# Design review: a minibinder against a bacterial cupin

The target is a bacterial cupin domain-containing protein. Its binding site is a β-sheet face of hydrophobic and aromatic side chains, together with an exposed strand edge and neighbouring loops.

Target sequence: MLWISEAGGLTQFGAFIEVLQPGSRSSIKHWHSAEDEMVYVLEGEIVLIEGDTKTVLRPGDAATFQAGVPIGHFLENRSSKATQCLIVGTRAEVDTITYPDHDRVCHRDRSLPDDIWTNGAGEPASSPY

The starting binder has 63 residues: QKKKKIFNPEDYGVDPDDPLAVILFFLGLMAEAAEEGDQEEVKELFQMLIDFLKERGAVKIVN

This is the structural model for those sequences.
């Protein structure tokens, strides 16, 4: 993972290059209440999972994920070669990250040192990490 | 640069048909806005980038 934005002390967005080895996923399936995301494929082939939908992305393809849209997403490398993607995301002071397949919500307040985790009903729960 | 300026990549020597060049152009503008603490401008610039790519490049809409 190559971080582009942190070298300059940026706090309102992040941009980095993510390398995914064959068989790897970018993350647990999730969506954000307050942060927009974009993925741009630099090299290789990657599968975008959105809810139950699968889309193959190739170099030059992009995907966007608007904040508040409640469709969990992640990337999965189902090819035999490493892939490289440019990932850009806005950063909000307060955000929730919902993990629909794990019954978990991450409550993030960037002014605080730690995230707070609940299940979908709002009850305290352990981090899935 | 003023909030009223039009951010046309071609005015800065950026090929509008090269999606990576356009992305890097807007990331640079976003970095300047972030350095000034203008969170609203960062969001507006990101939306401008997304809109530009939808018009001229390969962008798959997530919804």
């Amino acid at each position: 993972m190559l971080w582009i934005s942190e070298a300059g002390g940026l706090t309102q967005f992040g941009a980095f290059i993510e390398v995914l080895q064959p068989g790897s996923r970018s993350s647990i399936k999730h969506w954000h209440s307050a942060e927009d995301e974009m993925v741009y494929v630099l090299e290789g082939e990657i599968v975008l999972i959105e809810g139950d939908t699968k889309t193959v992305l190739r170099p030059g393809d992009a995907a966007t994920f608007q904040a508040g849209v409640p469709i969990g997403h992640f990337l999965e490398n189902r090819s035999s070669k490493a892939t490289q993607c440019l990932i850009v995301g806005t950063r909000a002071e307060v955000d929730t990250i919902t993990y629909p397949d794990h019954d978990r919500v991450c409550h993030r307040d960037r002014s605080l040192p730690d995230d707070i985790w609940t299940n979908g009903a709002g009850e305290p729960a352990s981090s899935p990490y | 640069q003023k909030k009223k300026k039009i951010f046309n990549p071609e005015d800065y020597g950026v090929d509008p048909d090269d999606p990576l060049a356009v992305i890097l152009f807007f990331l640079g503008l976003m970095a300047e806005a972030a350095e000034e603490g203008d969170q609203e401008e960062v969001k507006e610039l990101f939306q401008m980038l997304i809109d530009f790519l939808k018009e001229r490049g390969a962008v798959k809409i997530v919804n």

Two binder helices cover target F13, M38, Y40 and V88, while the binder's C-terminal tail runs alongside target D61 to T64. Below, target residues are always labelled as such, and all others are the binder's. Every structure and effect on binding described here comes from computation, not experiment.

## 1. F46Y/N63V

F46Y/N63V leaves predicted binding essentially unchanged. In helix 2, Y46 keeps most of the phenylalanine's packing and adds a hydrogen bond to the backbone of target E37, while terminal residue 63 stays peripheral. The new bond brings no evident net benefit, and the starting sequence remains the working design.

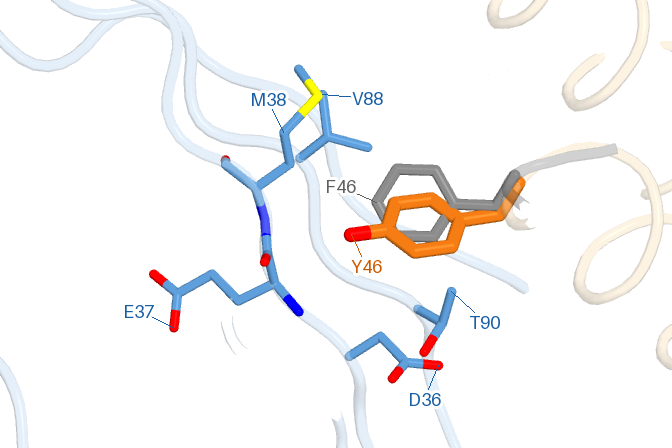
F46Y beside target D36, E37, M38, V88 and T90, with the old side chain gray, the new orange and target residues blue. Here and below, any dashes link polar atoms that lie close in one sampled model; the discussion ignores those that don't recur across predictions.

## 2. L27F/V62T

Computed binding goes down sharply with L27F/V62T. L27 in helix 1 had rested on target A15 and V88, and V62 on target A63. The variant cannot be placed reliably, so crowding by the larger ring is only a possible explanation.

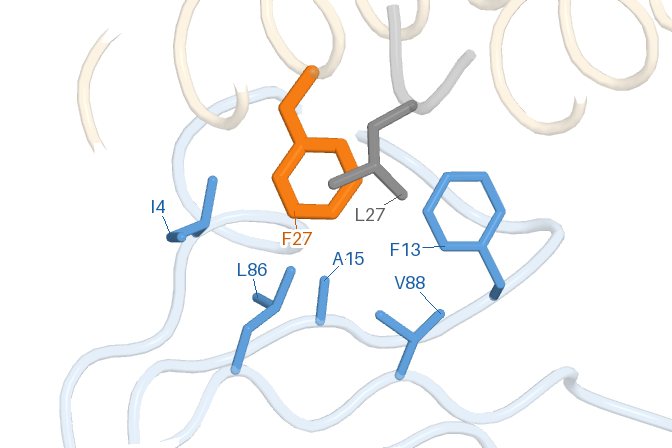
L27F near target F13, A15, L86 and V88.

## 3. I23V/M30L

I23V/M30L is expected to be a much weaker binder. I23 had packed against target M38 and Y40, and M30 against target F13. No dependable complex emerges, which suggests that at least one of these helix 1 positions is sensitive to even conservative changes.

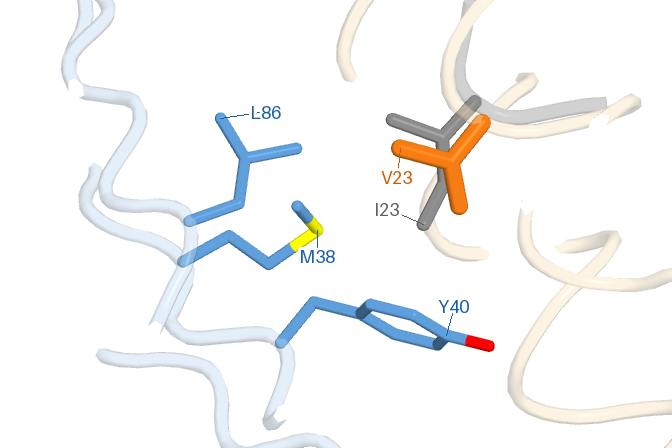
I23V with target M38, Y40 and L86.

## 4. I23W/V62W

I23W/V62W comes out far behind in the prediction. Tryptophans replace compact side chains that met target M38, Y40 and A63. They may be too bulky, but the binding geometry is too uncertain to blame either.

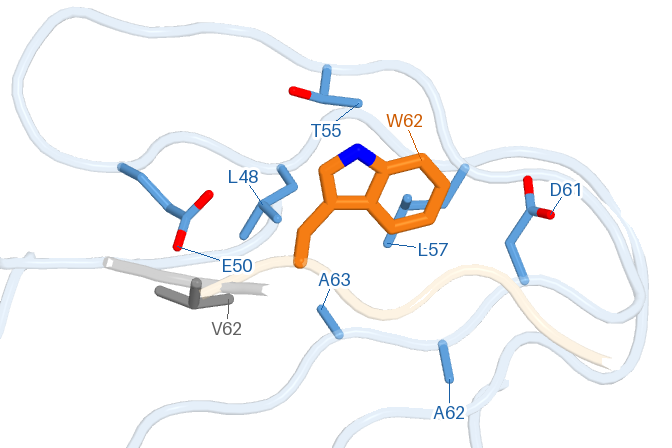
V62W among target L48, E50, L57 and A63.

## 5. A31E/K43R

Predicted binding is improved by A31E/K43R, which becomes the working design. A31 touched target L10, whereas E31 lies against target F13. K43 had no stable partner, but R43 forms a salt bridge with target D36, packs against target T90 and hydrogen-bonds to the backbone of target A34. V62 also gains a backbone bond to target A62. Arginine's reach and charge plausibly suit this acidic rim, though neither mutation is tested alone.

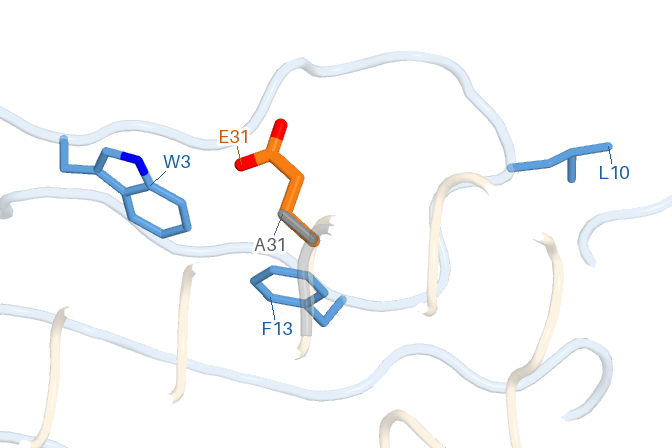
A31E near target W3, L10 and F13.

## 6. I50V/N63Q

With I50V/N63Q, computed binding goes down. Residue 50 still touches target T64. Q63 keeps a hydrogen bond to target E50 and reaches target V69, but gives up the asparagine's bonds to target T64. V62 also loses its hold on target A62 and A63, so a loosened tail may be the cost.

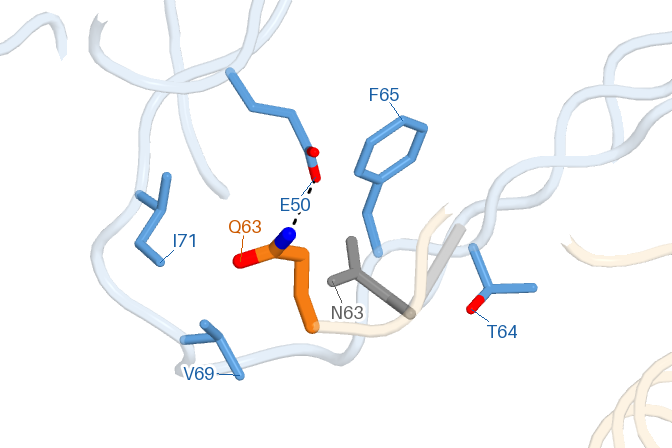
N63Q with target E50, T64 and V69, the old binder overlaid on the new pose.

## 7. L27V/F46M

L27V/F46M is less likely to bind, by the model. Both positions keep their partners, and V27 adds target F13, while hydrogen bonds from Q39 to target Q12 and from V62 to target A62 disappear. The smaller side chains may touch the same surface while filling it less well.

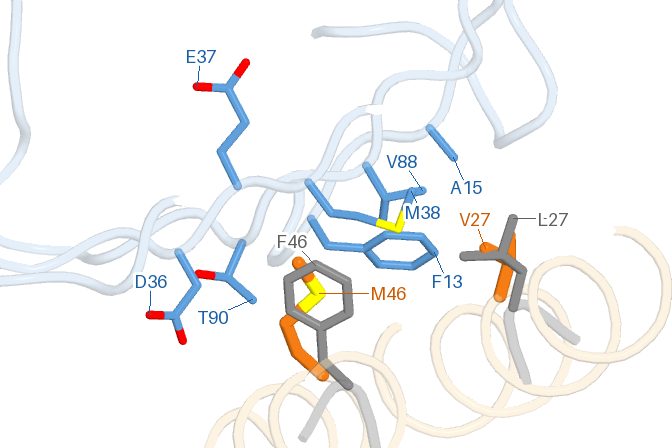
F46M and L27V against target F13, A15, M38 and V88.

## 8. A58V/I61S

A58V/I61S comes out ahead in the prediction and is carried forward. Unlike A58, which lacked a steady contact, V58 packs against target Y40 and D61 and pairs its backbone with target A62. I61 only grazed the strand, whereas S61 sits on target A63 and hydrogen-bonds to the backbone of target T64. The binder shifts, and V62 trades its backbone bond to target A62 for one to target E50. Together, the mutations appear to seat the tail better along the strand edge.

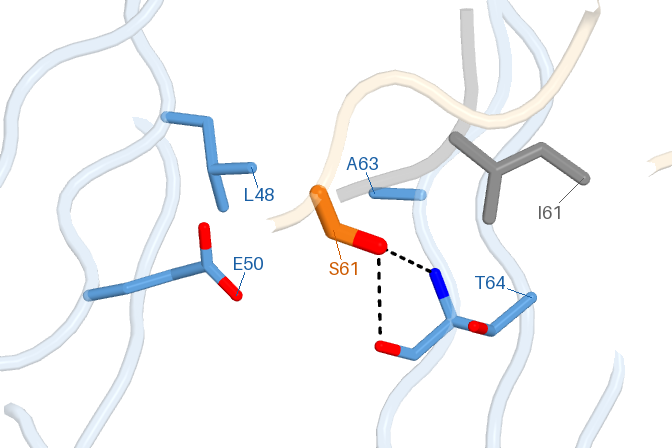
I61S with target E50, A63 and T64, the old binder overlaid on the new pose.

## 9. K60N/V62N

Predicted binding is greatly reduced by K60N/V62N. N60 gains a hydrogen bond to target D61 but loses the lysine's packing on target L57. N62 hardly reaches target E50, to which V62 was bonded through its backbone. Short polar side chains may supply too little packing here.

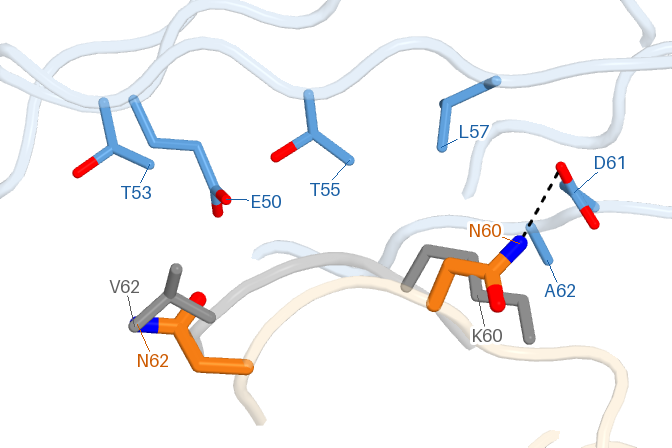
K60N and V62N beside target E50, L57, D61 and A62.

## 10. F7Y/A34S

Computed binding goes up with F7Y/A34S, and both mutations join the working design. Residue 7 has no lasting target contact in either form. S34 retains the alanine's contact with target F13 and drops that with target Q12. These contacts do not explain the gain.

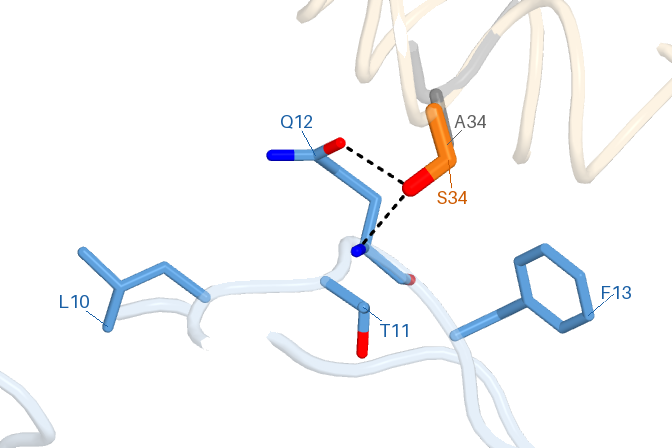
A34S next to target L10, T11, Q12 and F13.

## 11. E31Y/V59N

E31Y/V59N is expected to be a weaker binder. Residue 31 moves from target F13 to target L10, while N59 adds hydrogen bonds to target T64, which valine simply packed against. Those bonds may not repay the cost of stripping water from an amide, or the lost contact with target F13 may matter.

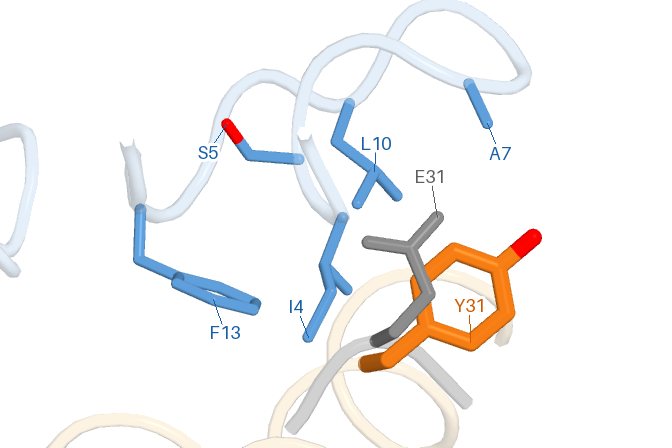
E31Y near target I4, S5, L10 and F13.

## 12. Q47M/K60I

Q47M/K60I falls behind in the prediction. Residue 47, formerly peripheral, now meets target D36, and I60 keeps the lysine's partners. However, E31, V58 and S61 each lose some packing. Removing a positive charge beside target D61 may also contribute.

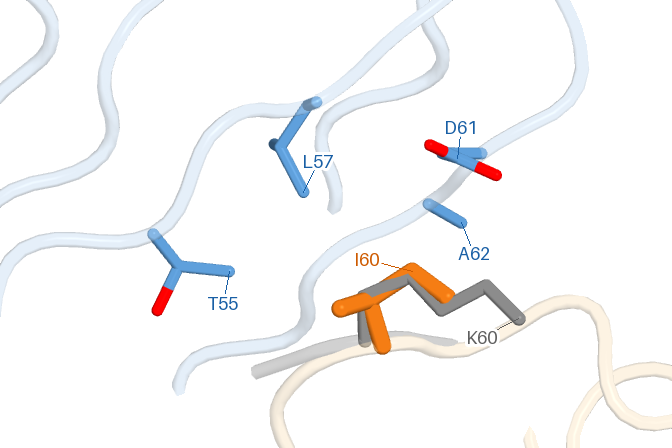
K60I with target T55, L57, D61 and A62.

## 13. Q39E/S61W

By the model, Q39E/S61W is far less likely to bind. E39 stays against target Q12 but loses the hydrogen bond to the backbone of target R91, consistent with glutamate lacking an amide donor. W61 abandons the serine's contacts with target A63 and T64, and the tail's backbone bonds to target E50 vanish. Either mutation could be responsible.

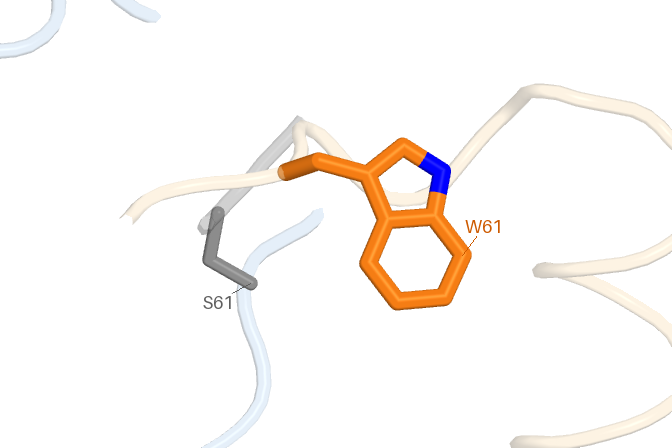
S61W, with the old binder overlaid on the new pose and no target residue close enough to draw.

## 14. V58F/S61I

V58F/S61I sends computed binding steeply down. F58 keeps the backbone bond to target A62 but not the packing on target Y40 and D61. Restoring I61 removes the serine's contacts, and the tail again loses hydrogen bonds to target E50. This stretch seems to fit best with compact side chains.

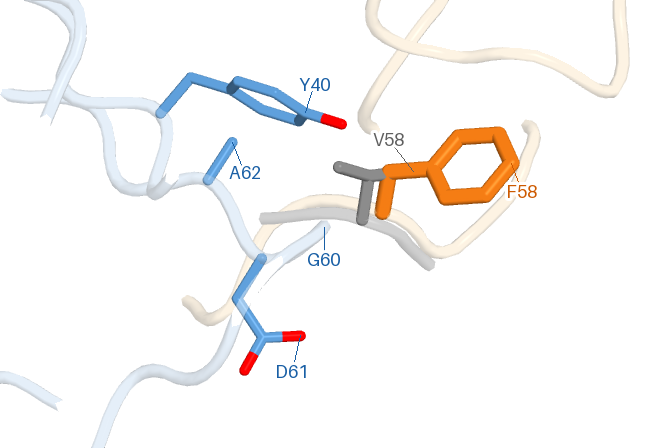
V58F beside target Y40, G60, D61 and A62.

## 15. Q47N/K60I

Predicted binding is reduced with Q47N/K60I. N47 only brushes the target and I60 preserves the lysine's contacts, but V58 loses target D61 and V62 its bond to target E50. Both designs containing K60I fall behind, which points toward lysine being useful without isolating it.

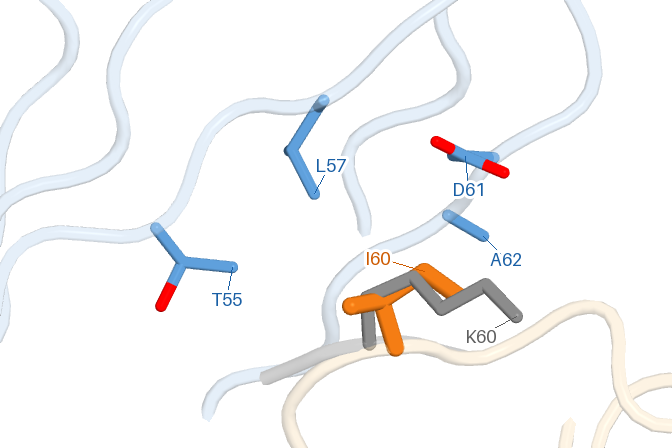
K60I alongside target T55, L57, D61 and A62.

## 16. M30W/V58P

M30W/V58P is expected to bind much more weakly. No trustworthy pose is found. Tryptophan may crowd target F13, where M30 sat, and proline may disturb pairing with target A62 because it restricts the backbone and lacks an amide hydrogen.

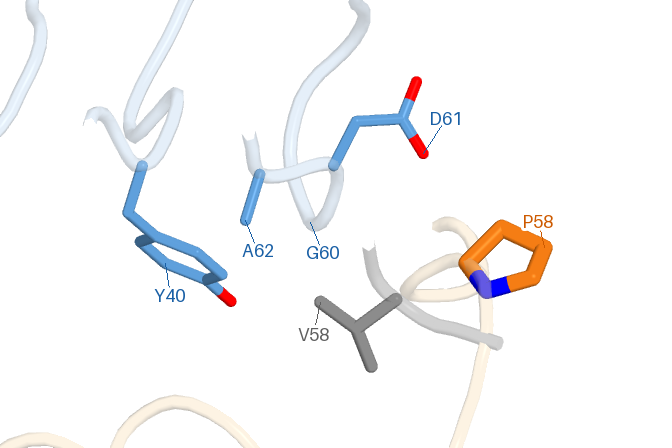
V58P near target Y40, D61 and A62, the variant overlaid on the earlier design's pose.

## 17. E41A/K54R

E41A/K54R comes out about level in the prediction and is not kept. Residue 41 stays out of the interface. R54 hydrogen-bonds to target T64, which lysine only skimmed, but an exposed bond may offer little over bonding to water.

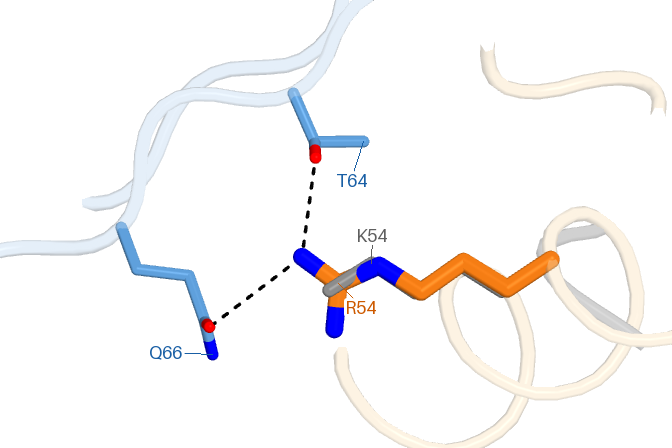
K54R with target T64 and Q66.

## 18. K54L/V58Y

Computed binding drops with K54L/V58Y. L54 loses a marginal contact with target T64. Y58, like F58, keeps the backbone pairing but forfeits packing on target Y40 and D61, again suggesting that a ring fits less well than valine.

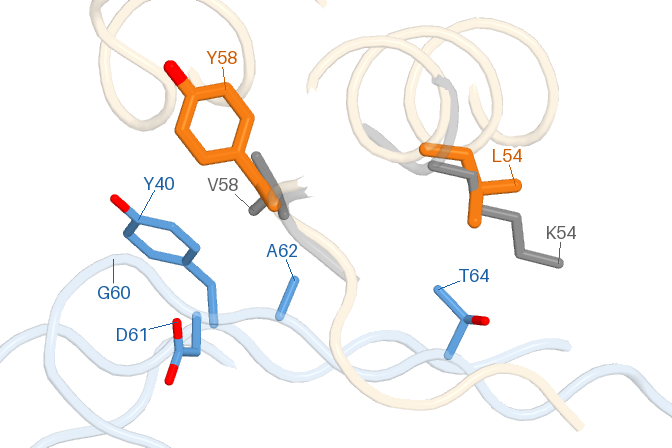
V58Y and K54L near target Y40, D61, A62 and T64.

## 19. I23W/V59Q

I23W/V59Q lands far behind in the prediction. The replaced side chains had packed on target M38, Y40 and T64, and their successors cannot be located with confidence. Every design that alters I23 fares this way, suggesting a tight fit there, although each carries a second mutation.

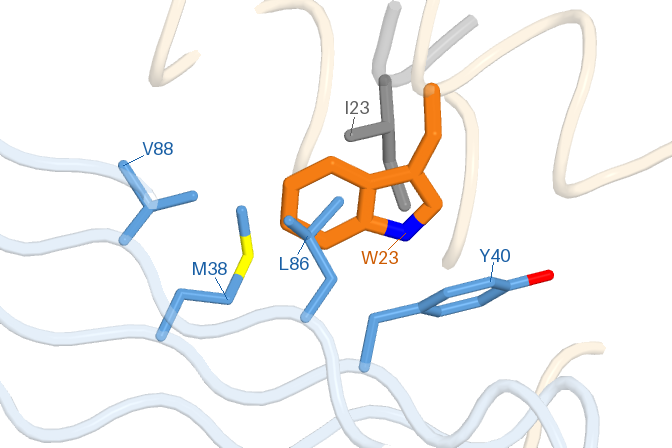
I23W among target M38, Y40, L86 and V88.

## The final design and what the predictions favor

The best design overall is design 10, which carries F7Y/A31E/A34S/K43R/A58V/I61S. Its predicted binding is much improved over the start, and its interface is modelled with confidence.

Final sequence: QKKKKIYNPEDYGVDPDDPLAVILFFLGLMEEASEEGDQEEVRELFQMLIDFLKERGVVKSVN

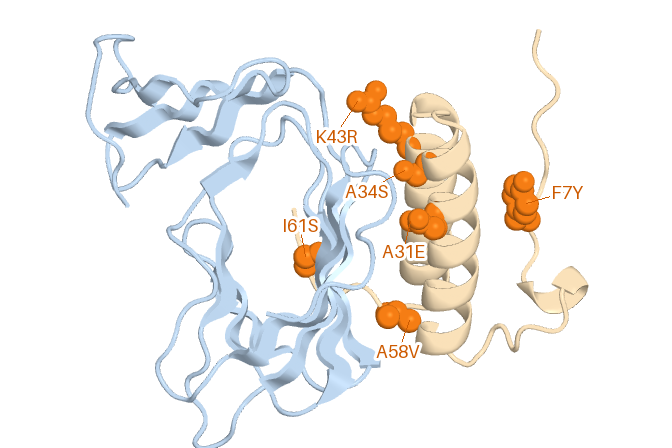
The final complex, with the target pale blue, the binder pale orange and side chains that differ from the start as orange spheres.

Because mutations came in pairs, preferences at single positions are inferences. The predictions favor a closely fitted hydrophobic helical face: P19, L20 and I23 on target Y40, L27 on target V88, M30 and V42 on target F13, and an aromatic residue 46 over target M38 and V88. At the rim, they favor a hydrogen-bond donor at 39 for the backbone of target R91. E31, S34 and R43 accompany gains, although the salt bridge from R43 to target D36 is not a steady feature of the final model.

Along the strand edge, the predictions favor a tail whose backbone pairs with target A62. That means a compact branched V58, a long positive K60 by target L57 and D61, a small polar S61 at target T64, and V62 and N63 placed to hydrogen-bond with target E50. They argue against resizing the side chains at 23, 27 and 30, placing rings at 58 or bulk at 61, and giving up packing merely to add a hydrogen bond.